Biochemist: The target is a putative restriction endonuclease domain-containing protein from Eubacteriales, possibly just one domain of it.

Target sequence: MEPIRNVFITPKEFEEIQSKYDGICEYLNGEILFSSRTSQKHNRIVRKILSKLDAYFEGSRCEPFSEQIEVIFKNENEQYNFLPDIFVMCDDAETLGENFISTPKIIFEVVSEKYSDNDYFIKARIYQKFGVLEYNIVEPNGSITQYTLVNGAYGTPRVFSHKDIYTSTVYKDLKIELENIFNKK

Starting minibinder: RVYFYIRGRLRGGNRDDDEEEILRALRRLRDEADDDGDEELVAQLDQIIDIFEELFERRRRER

The two are predicted to dock like this:
Amino acid sequence: MEPIRNVFITPKEFEEIQSKYDGICEYLNGEILFSSRTSQKHNRIVRKILSKLDAYFEGSRCEPFSEQIEVIFKNENEQYNFLPDIFVMCDDAETLGENFISTPKIIFEVVSEKYSDNDYFIKARIYQKFGVLEYNIVEPNGSITQYTLVNGAYGTPRVFSHKDIYTSTVYKDLKIELENIFNKK
Amino acid sequence: RVYFYIRGRLRGGNRDDDEEEILRALRRLRDEADDDGDEELVAQLDQIIDIFEELFERRRRER
């Protein structure tokens, strides 16, 4: 095995890069993920899910956020700065400026049609490690794969199809008719 | 949504060689995007290349 070297980007360097890049970039403990513009379909799905969450959480101690808001997952050894498509935070969350430094209760990620399975499995491991209670991978074709944290680990996910009613494992009264999310109307 | 990972793969050497290899890889990707007619990706890669050129130049000055 010959030496392989990686150029490690520090969190401070990432902040500088993020300020200069005209788009979304995320930090993966020394590495940077650069994203391009999202599609109309991605945007529509995010908007429709967010609308349901906004209605459900109206007046509660928790609130949904979408795109452009950064969540920093950090421990002694590693740091991840993600901008999840949709996440829920409650009023006990800690912030640093406009960024959250507390773990979201639930996350939805709407994957692009060109995504790598490896990319969202990497994020699942990180969300599990930092305690995200429910992680939903939303595929534009109309399926949702839902991971739920049980005793510190994600188990076998529940899978919803486009004709099902999504139900949160954390907020049991939160239901979303998925046919309405994936239809163009 | 398209993701890029920035990694260097280098035989032993100094940090300047690692950083130059990353820039060469980015420029190669940019040229491939240009050959494919992907104007948006070309613009994104040009921006990324400029950002890393500036960062690596600063790192060299601080050594």

Structural biologist: All structures and outcomes here come from computation, not from experimental measurement.

Biochemist: In the first round, does the binder with R1L and F52E hold the target more tightly?

Structural biologist: Seemingly not; its predicted grip loosens sharply, leaving no reliable pose. The binder's Arg1 had a salt bridge to target Asp85 and hydrogen bonds to Ser35 and Ser112. Phe52, in the binder's second helix, lay against target Ile17 and Phe34. Burying a charge there is probably costly, though the two mutations can't be separated.

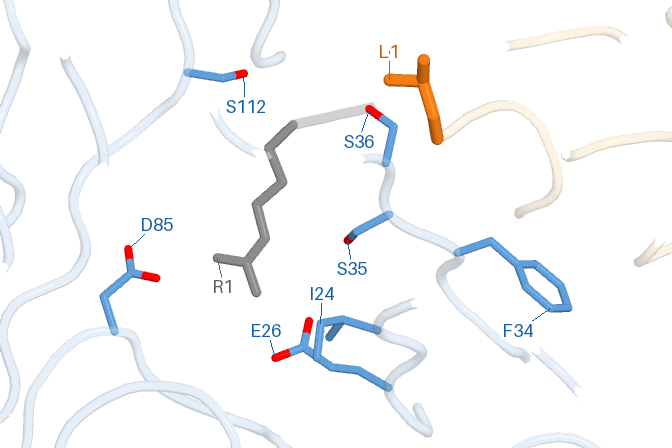
R1L, laid onto the earlier pose near target Ser35, Asp85 and Ser112, with the old side chain gray, the new one orange and target residues blue. The close-ups each come from a single predicted structure, whose polar contacts are dashed; a bond that most other predictions lack is treated as absent in the text.

Biochemist: Do R1T and E40Q favour or disfavour binding?

Structural biologist: Neither, by prediction, so the baseline stays. Thr1 trades the arginine's polar contacts for packing on target Ser36 and Arg37, while binder position 40 only grazes Arg37 either way. Arg1's salt bridge looks dispensable.

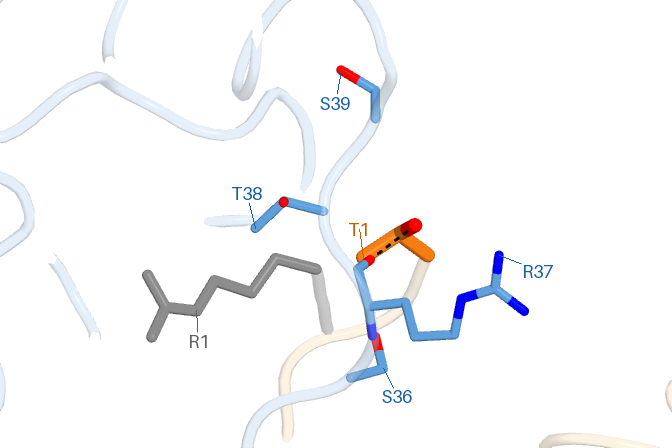
R1T, with the old binder laid onto the new pose, beside target Ser36 and Arg37.

Biochemist: True or false: V2F, Y3Q, G8P and D18M together boost affinity.

Structural biologist: True, predicted affinity goes up, and this becomes the baseline. The pose shifts. Where the binder's Val2 made little contact, Phe2 packs on target Ser36 and hydrogen-bonds to it through the backbone. Gln3, in the binder's strand, keeps the tyrosine's contact with target Leu33 and adds a hydrogen bond to Ser35.

Loop residue Pro8 and first-helix Met18 replace residues that scarcely reached the target; they and the binder's Glu19 and Ile22 now gather around target Phe8. Binder Ile6 also pairs its backbone with target Ile32. Longer strand pairing and a covered aromatic ring plausibly help, but no single mutation can take the credit.

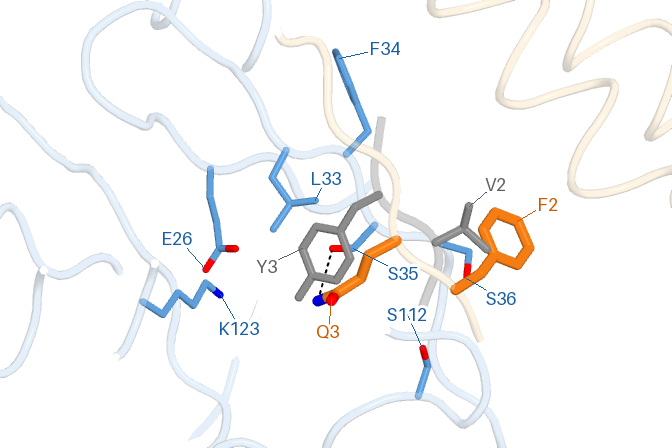
Y3Q and V2F beside target Leu33, Ser35 and Ser36.

Biochemist: Briefly, what is the expected effect of F4Y with R7E?

Structural biologist: No real effect is expected, and neither is kept. The binder's Tyr4 preserves backbone pairing with target Phe34 but loses the packing against it. Loop residue Arg7 had salt bridges to target Glu31 and Asp119, whereas Glu7 puts like charges together. A new hydrogen bond from binder Tyr5 to Glu31 may partly compensate.

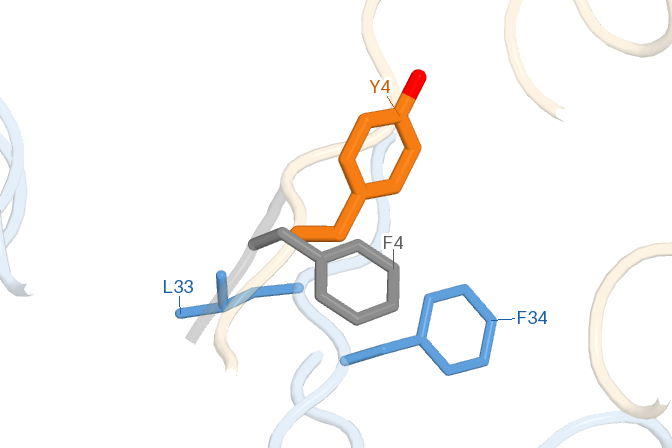
F4Y beside target Leu33 and Phe34.

Biochemist: What do R1L, Q47E, I48F and F52A do to the strength of the complex?

Structural biologist: They weaken it greatly in the prediction, and no dependable pose emerges. The binder's Arg1 had backbone bonds to target Ser36 and Arg37. On the second helix, Gln47 hydrogen-bonded to the backbone of target Lys20 and Asp22, Ile48 packed on Tyr21 and Phe34, and Phe52 on Ile17 and Phe34. An acid beside Asp22, crowding at 48 or a cavity at 52 could each contribute.

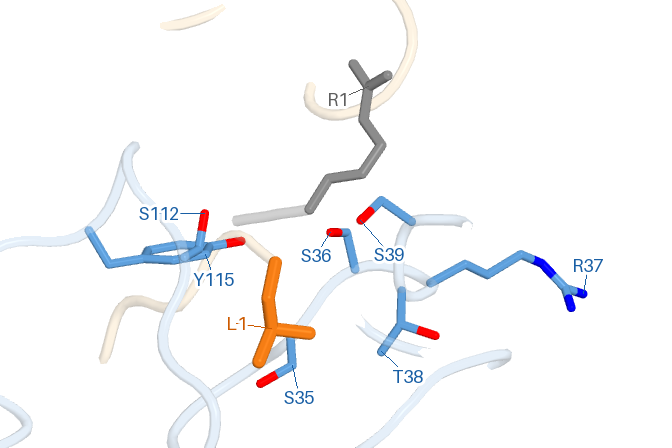
R1L near target Ser36 and Arg37.

Biochemist: Does the variant with I6L and Q44H hold on more tightly?

Structural biologist: Seemingly yes, in the model, and both are carried forward. The binder's Leu6 does what isoleucine did, pairing with target Ile32 and packing on Phe34. In the second helix, Gln44 rested on target Ser36, while His44 packs on Tyr21 and hydrogen-bonds to it. A polar ring suits a tyrosine partner, although neither mutation is tested alone. Binder Tyr5 also gains a hydrogen bond to target Asp119.

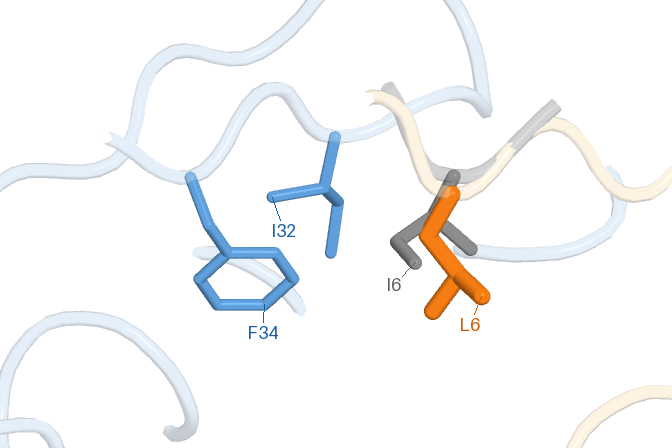
I6L beside target Ile32 and Phe34.

Biochemist: Does F4N favour or disfavour binding?

Structural biologist: It disfavours predicted binding, so it is dropped. The binder's Phe4 both paired with and packed on target Phe34; Asn4 does neither and only brushes Ser35. The pose moves, and binder Gln3, Tyr5 and Pro8 lose packing on target Leu33, Leu28 and Phe8, respectively. I infer that the phenyl ring helps seat the whole strand.

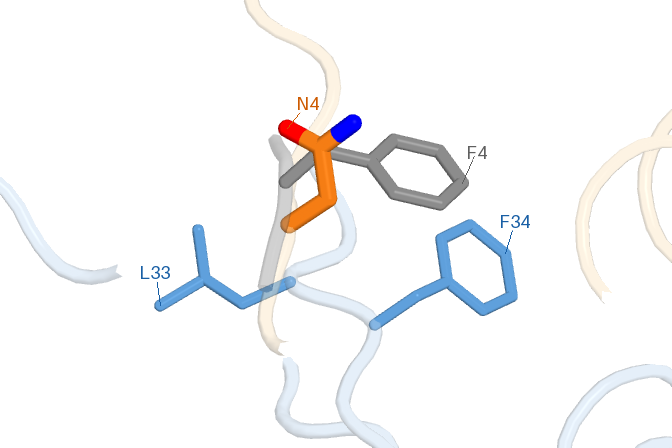
F4N beside target Leu33 and Phe34.

Biochemist: True or false: Q47M with I48W raises affinity.

Structural biologist: False; computed affinity goes down, and the baseline stands. The binder's Met47 still lies on target Tyr21 and Asp22 but cannot make glutamine's hydrogen bonds to the target backbone. Trp48 reaches the same Tyr21 and Phe34 as isoleucine, so its bulk adds no partners. The lost bonds, including one from binder Tyr5 to target Asp119, may explain the decline.

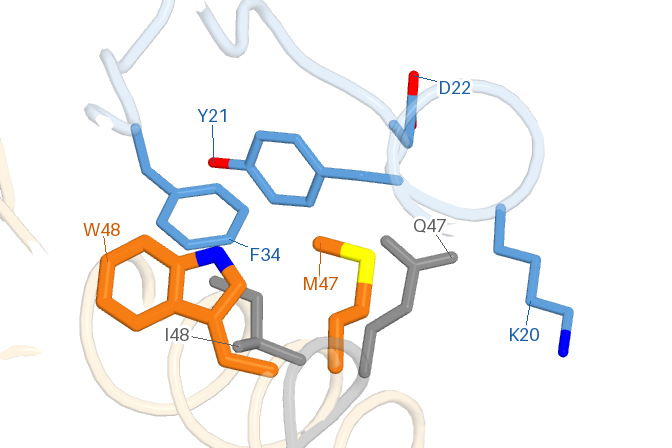
Q47M and I48W near target Lys20, Tyr21, Asp22 and Phe34.

Biochemist: What should I expect from Y5W and L10Y?

Structural biologist: Essentially no change in predicted binding, so neither stays. The binder's Trp5 keeps tyrosine's packing on target Leu28, Leu33 and Asp119, adds Ile122, and hydrogen-bonds to Glu31 instead of Asp119. In the binder's loop, Leu10 touched target Asn6 and Phe8, but Tyr10 finds no lasting partner. A gain and a loss may cancel, or both may be minor.

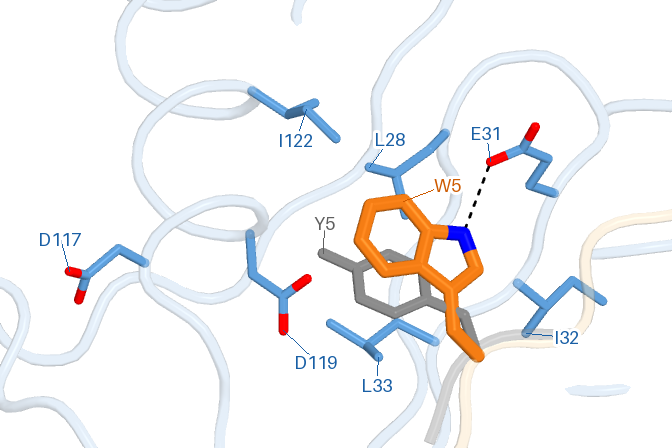
Y5W among target Leu28, Glu31, Leu33, Asp119 and Ile122.

Biochemist: What does R59Q do to the strength of the complex?

Structural biologist: It strengthens the modelled complex and joins the baseline. Late in the binder's second helix, Arg59 had a salt bridge to target Glu13 and a hydrogen bond to the backbone of Phe8. Gln59 simply hydrogen-bonds to Glu13, and the binder's Arg15 takes up the salt bridge. Binder Pro8 gains packing on target Ile9, and Leu55 on Ile17. Perhaps the shorter, neutral side chain lets its neighbours settle closer.

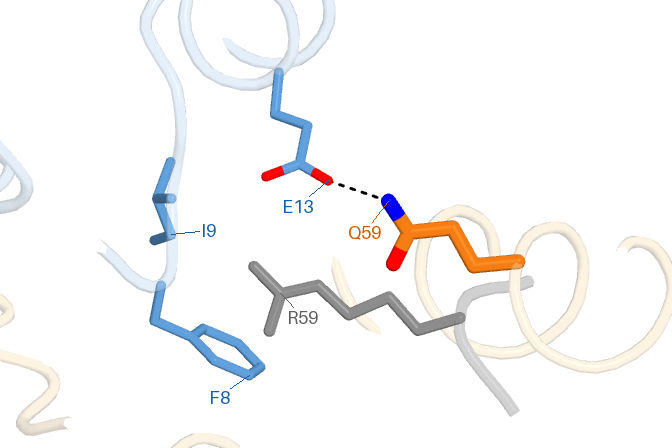
R59Q near target Phe8, Ile9 and Glu13.

Biochemist: Do Q3S, M18L, I51P and L55I give a tighter hold?

Structural biologist: Seemingly not; the predicted hold is far weaker, without a credible pose, so they are discarded. The binder's Gln3 contacted target Leu33 and Ser35, Met18 covered Phe8, Leu55 touched Ile17, and Ile51 sat against Ile17, Lys20 and Tyr21. Proline at 51 is my main suspect, since it disrupts helical hydrogen bonding, but it isn't isolated.

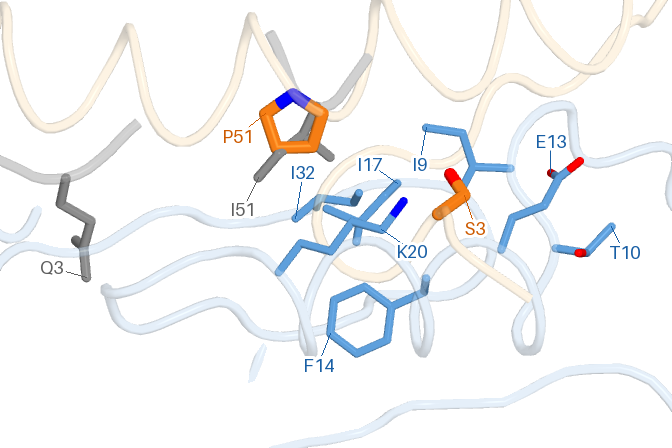
Q3S and I51P, laid onto the earlier pose, with target Ile17, Lys20 and Ile32.

Biochemist: Does Y5R favour or disfavour binding?

Structural biologist: It does neither in the prediction, and tyrosine stays. The binder's Arg5 gives up packing on target Leu28 and Leu33 but forms salt bridges to Glu31 and Asp119. This patch has both greasy and acidic groups, so charge pairing apparently substitutes for aromatic packing.

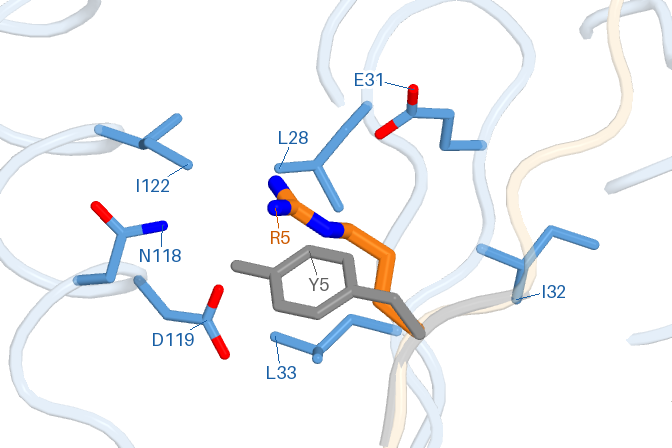
Y5R near target Leu28, Glu31, Leu33 and Asp119.

Biochemist: True or false: combining F4Y with Y5R increases affinity.

Structural biologist: False; predicted affinity falls, and the pair is rejected. The binder's Arg5 again bridges to target Glu31 and Asp119, but Tyr4 loses packing on Phe34, and His44 loses packing on Tyr21. Since Y5R alone was neutral, suspicion falls on F4Y or on the combination.

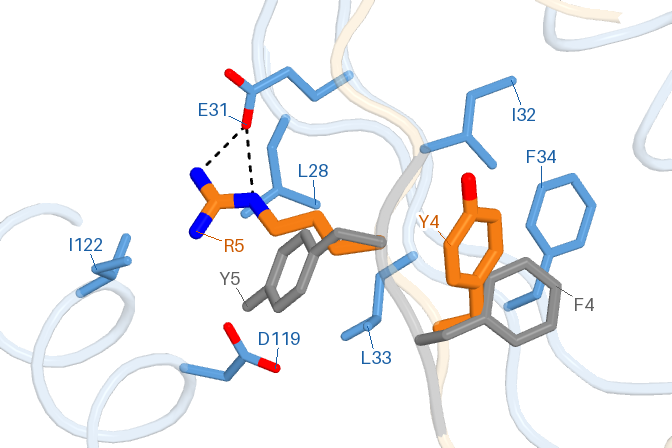
Y5R and F4Y near target Glu31, Phe34 and Asp119.

Biochemist: And the expected effect of F4Y alone?

Structural biologist: It is expected to diminish binding, so Phe4 remains. The binder's Tyr4 again keeps the backbone bond to target Phe34 without the packing. Binder Tyr5 loses its hydrogen bond to target Asp119, and Arg7 its salt bridge to Glu31. The hydroxyl probably fits this nonpolar site poorly, though the contacts don't settle why it was tolerated alongside R7E on an earlier baseline.

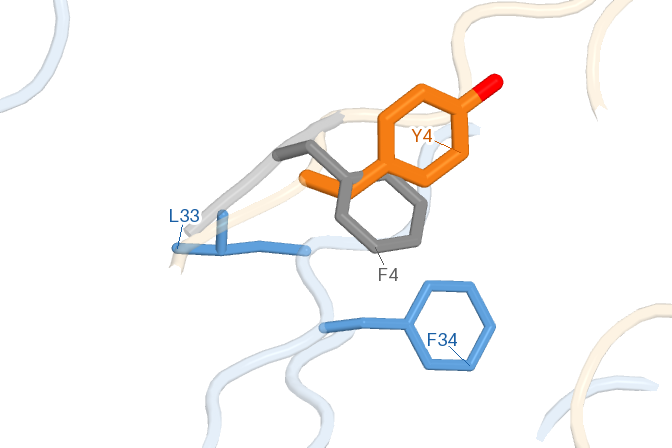
F4Y next to target Leu33 and Phe34.

Biochemist: What do L10A, E40A, I48Q and I51L do to the complex?

Structural biologist: They are predicted to weaken it severely, with no trustworthy pose. The binder's Leu10 and Glu40 only skimmed target Asn6 and Ser36, whereas Ile48 and Ile51 together covered Ile17, Lys20, Tyr21 and Phe34. The helix mutations are therefore likelier causes, especially polar glutamine between aromatic rings, but that remains an inference.

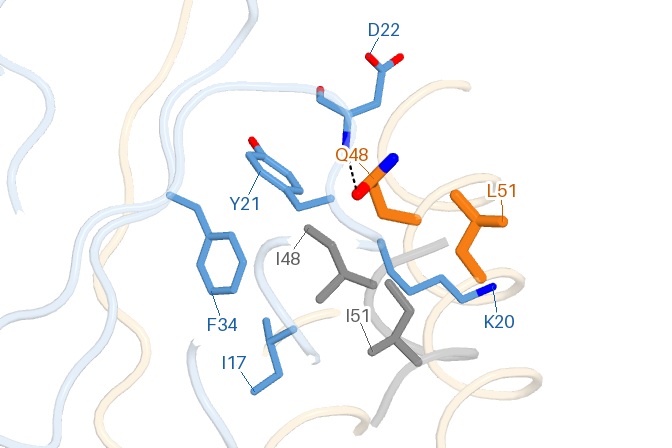
I48Q and I51L near target Ile17, Lys20, Tyr21 and Phe34.

Biochemist: Which design is best overall?

Structural biologist: The baseline from the R59Q round, carrying V2F, Y3Q, I6L, G8P, D18M, Q44H and R59Q. Its interface is confidently modelled, and its predicted binding is far better than the start's.

Final sequence: RFQFYLRPRLRGGNRDDMEEEILRALRRLRDEADDDGDEELVAHLDQIIDIFEELFERQRRER

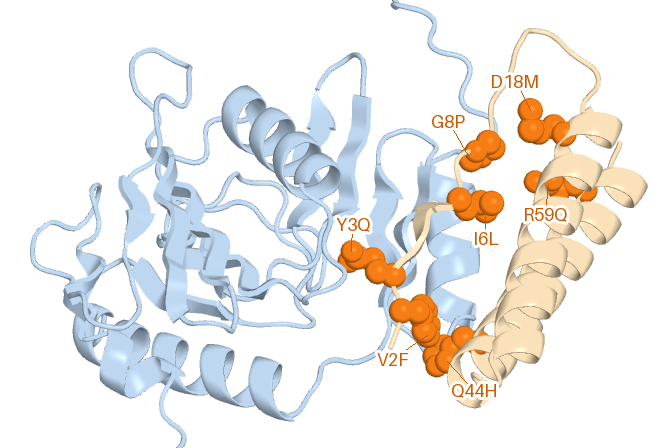
The whole final complex, with the target pale blue, the binder pale orange and side chains that differ from the start as orange spheres.

Biochemist: So what does this target want from a binder?

Structural biologist: The predictions favour backbone pairing from binder positions 2, 4 and 6 to target Ser36, Phe34 and Ile32, with phenylalanine at 4. Position 5 accepts tyrosine, tryptophan or arginine, which can all bond to nearby target acids.

They also favour a nonpolar helix face, the binder's Ile48, Ile51, Phe52 and Leu55, over target Ile9, Ile17, Tyr21 and Phe34, with binder Pro8, Met18, Ile22 and Phe56 around target Phe8. At the rim, the best design uses neutral hydrogen bonders: His44 to target Tyr21, Gln47 to the backbone of Lys20 and Asp22, and Gln59 to Glu13.

Avoid asparagine or tyrosine at binder position 4. On less direct evidence, since those mutations came in groups, avoid losing Gln47's hydrogen bonds, or putting charge, polar groups, cavities, extra bulk or proline into the nonpolar helix face.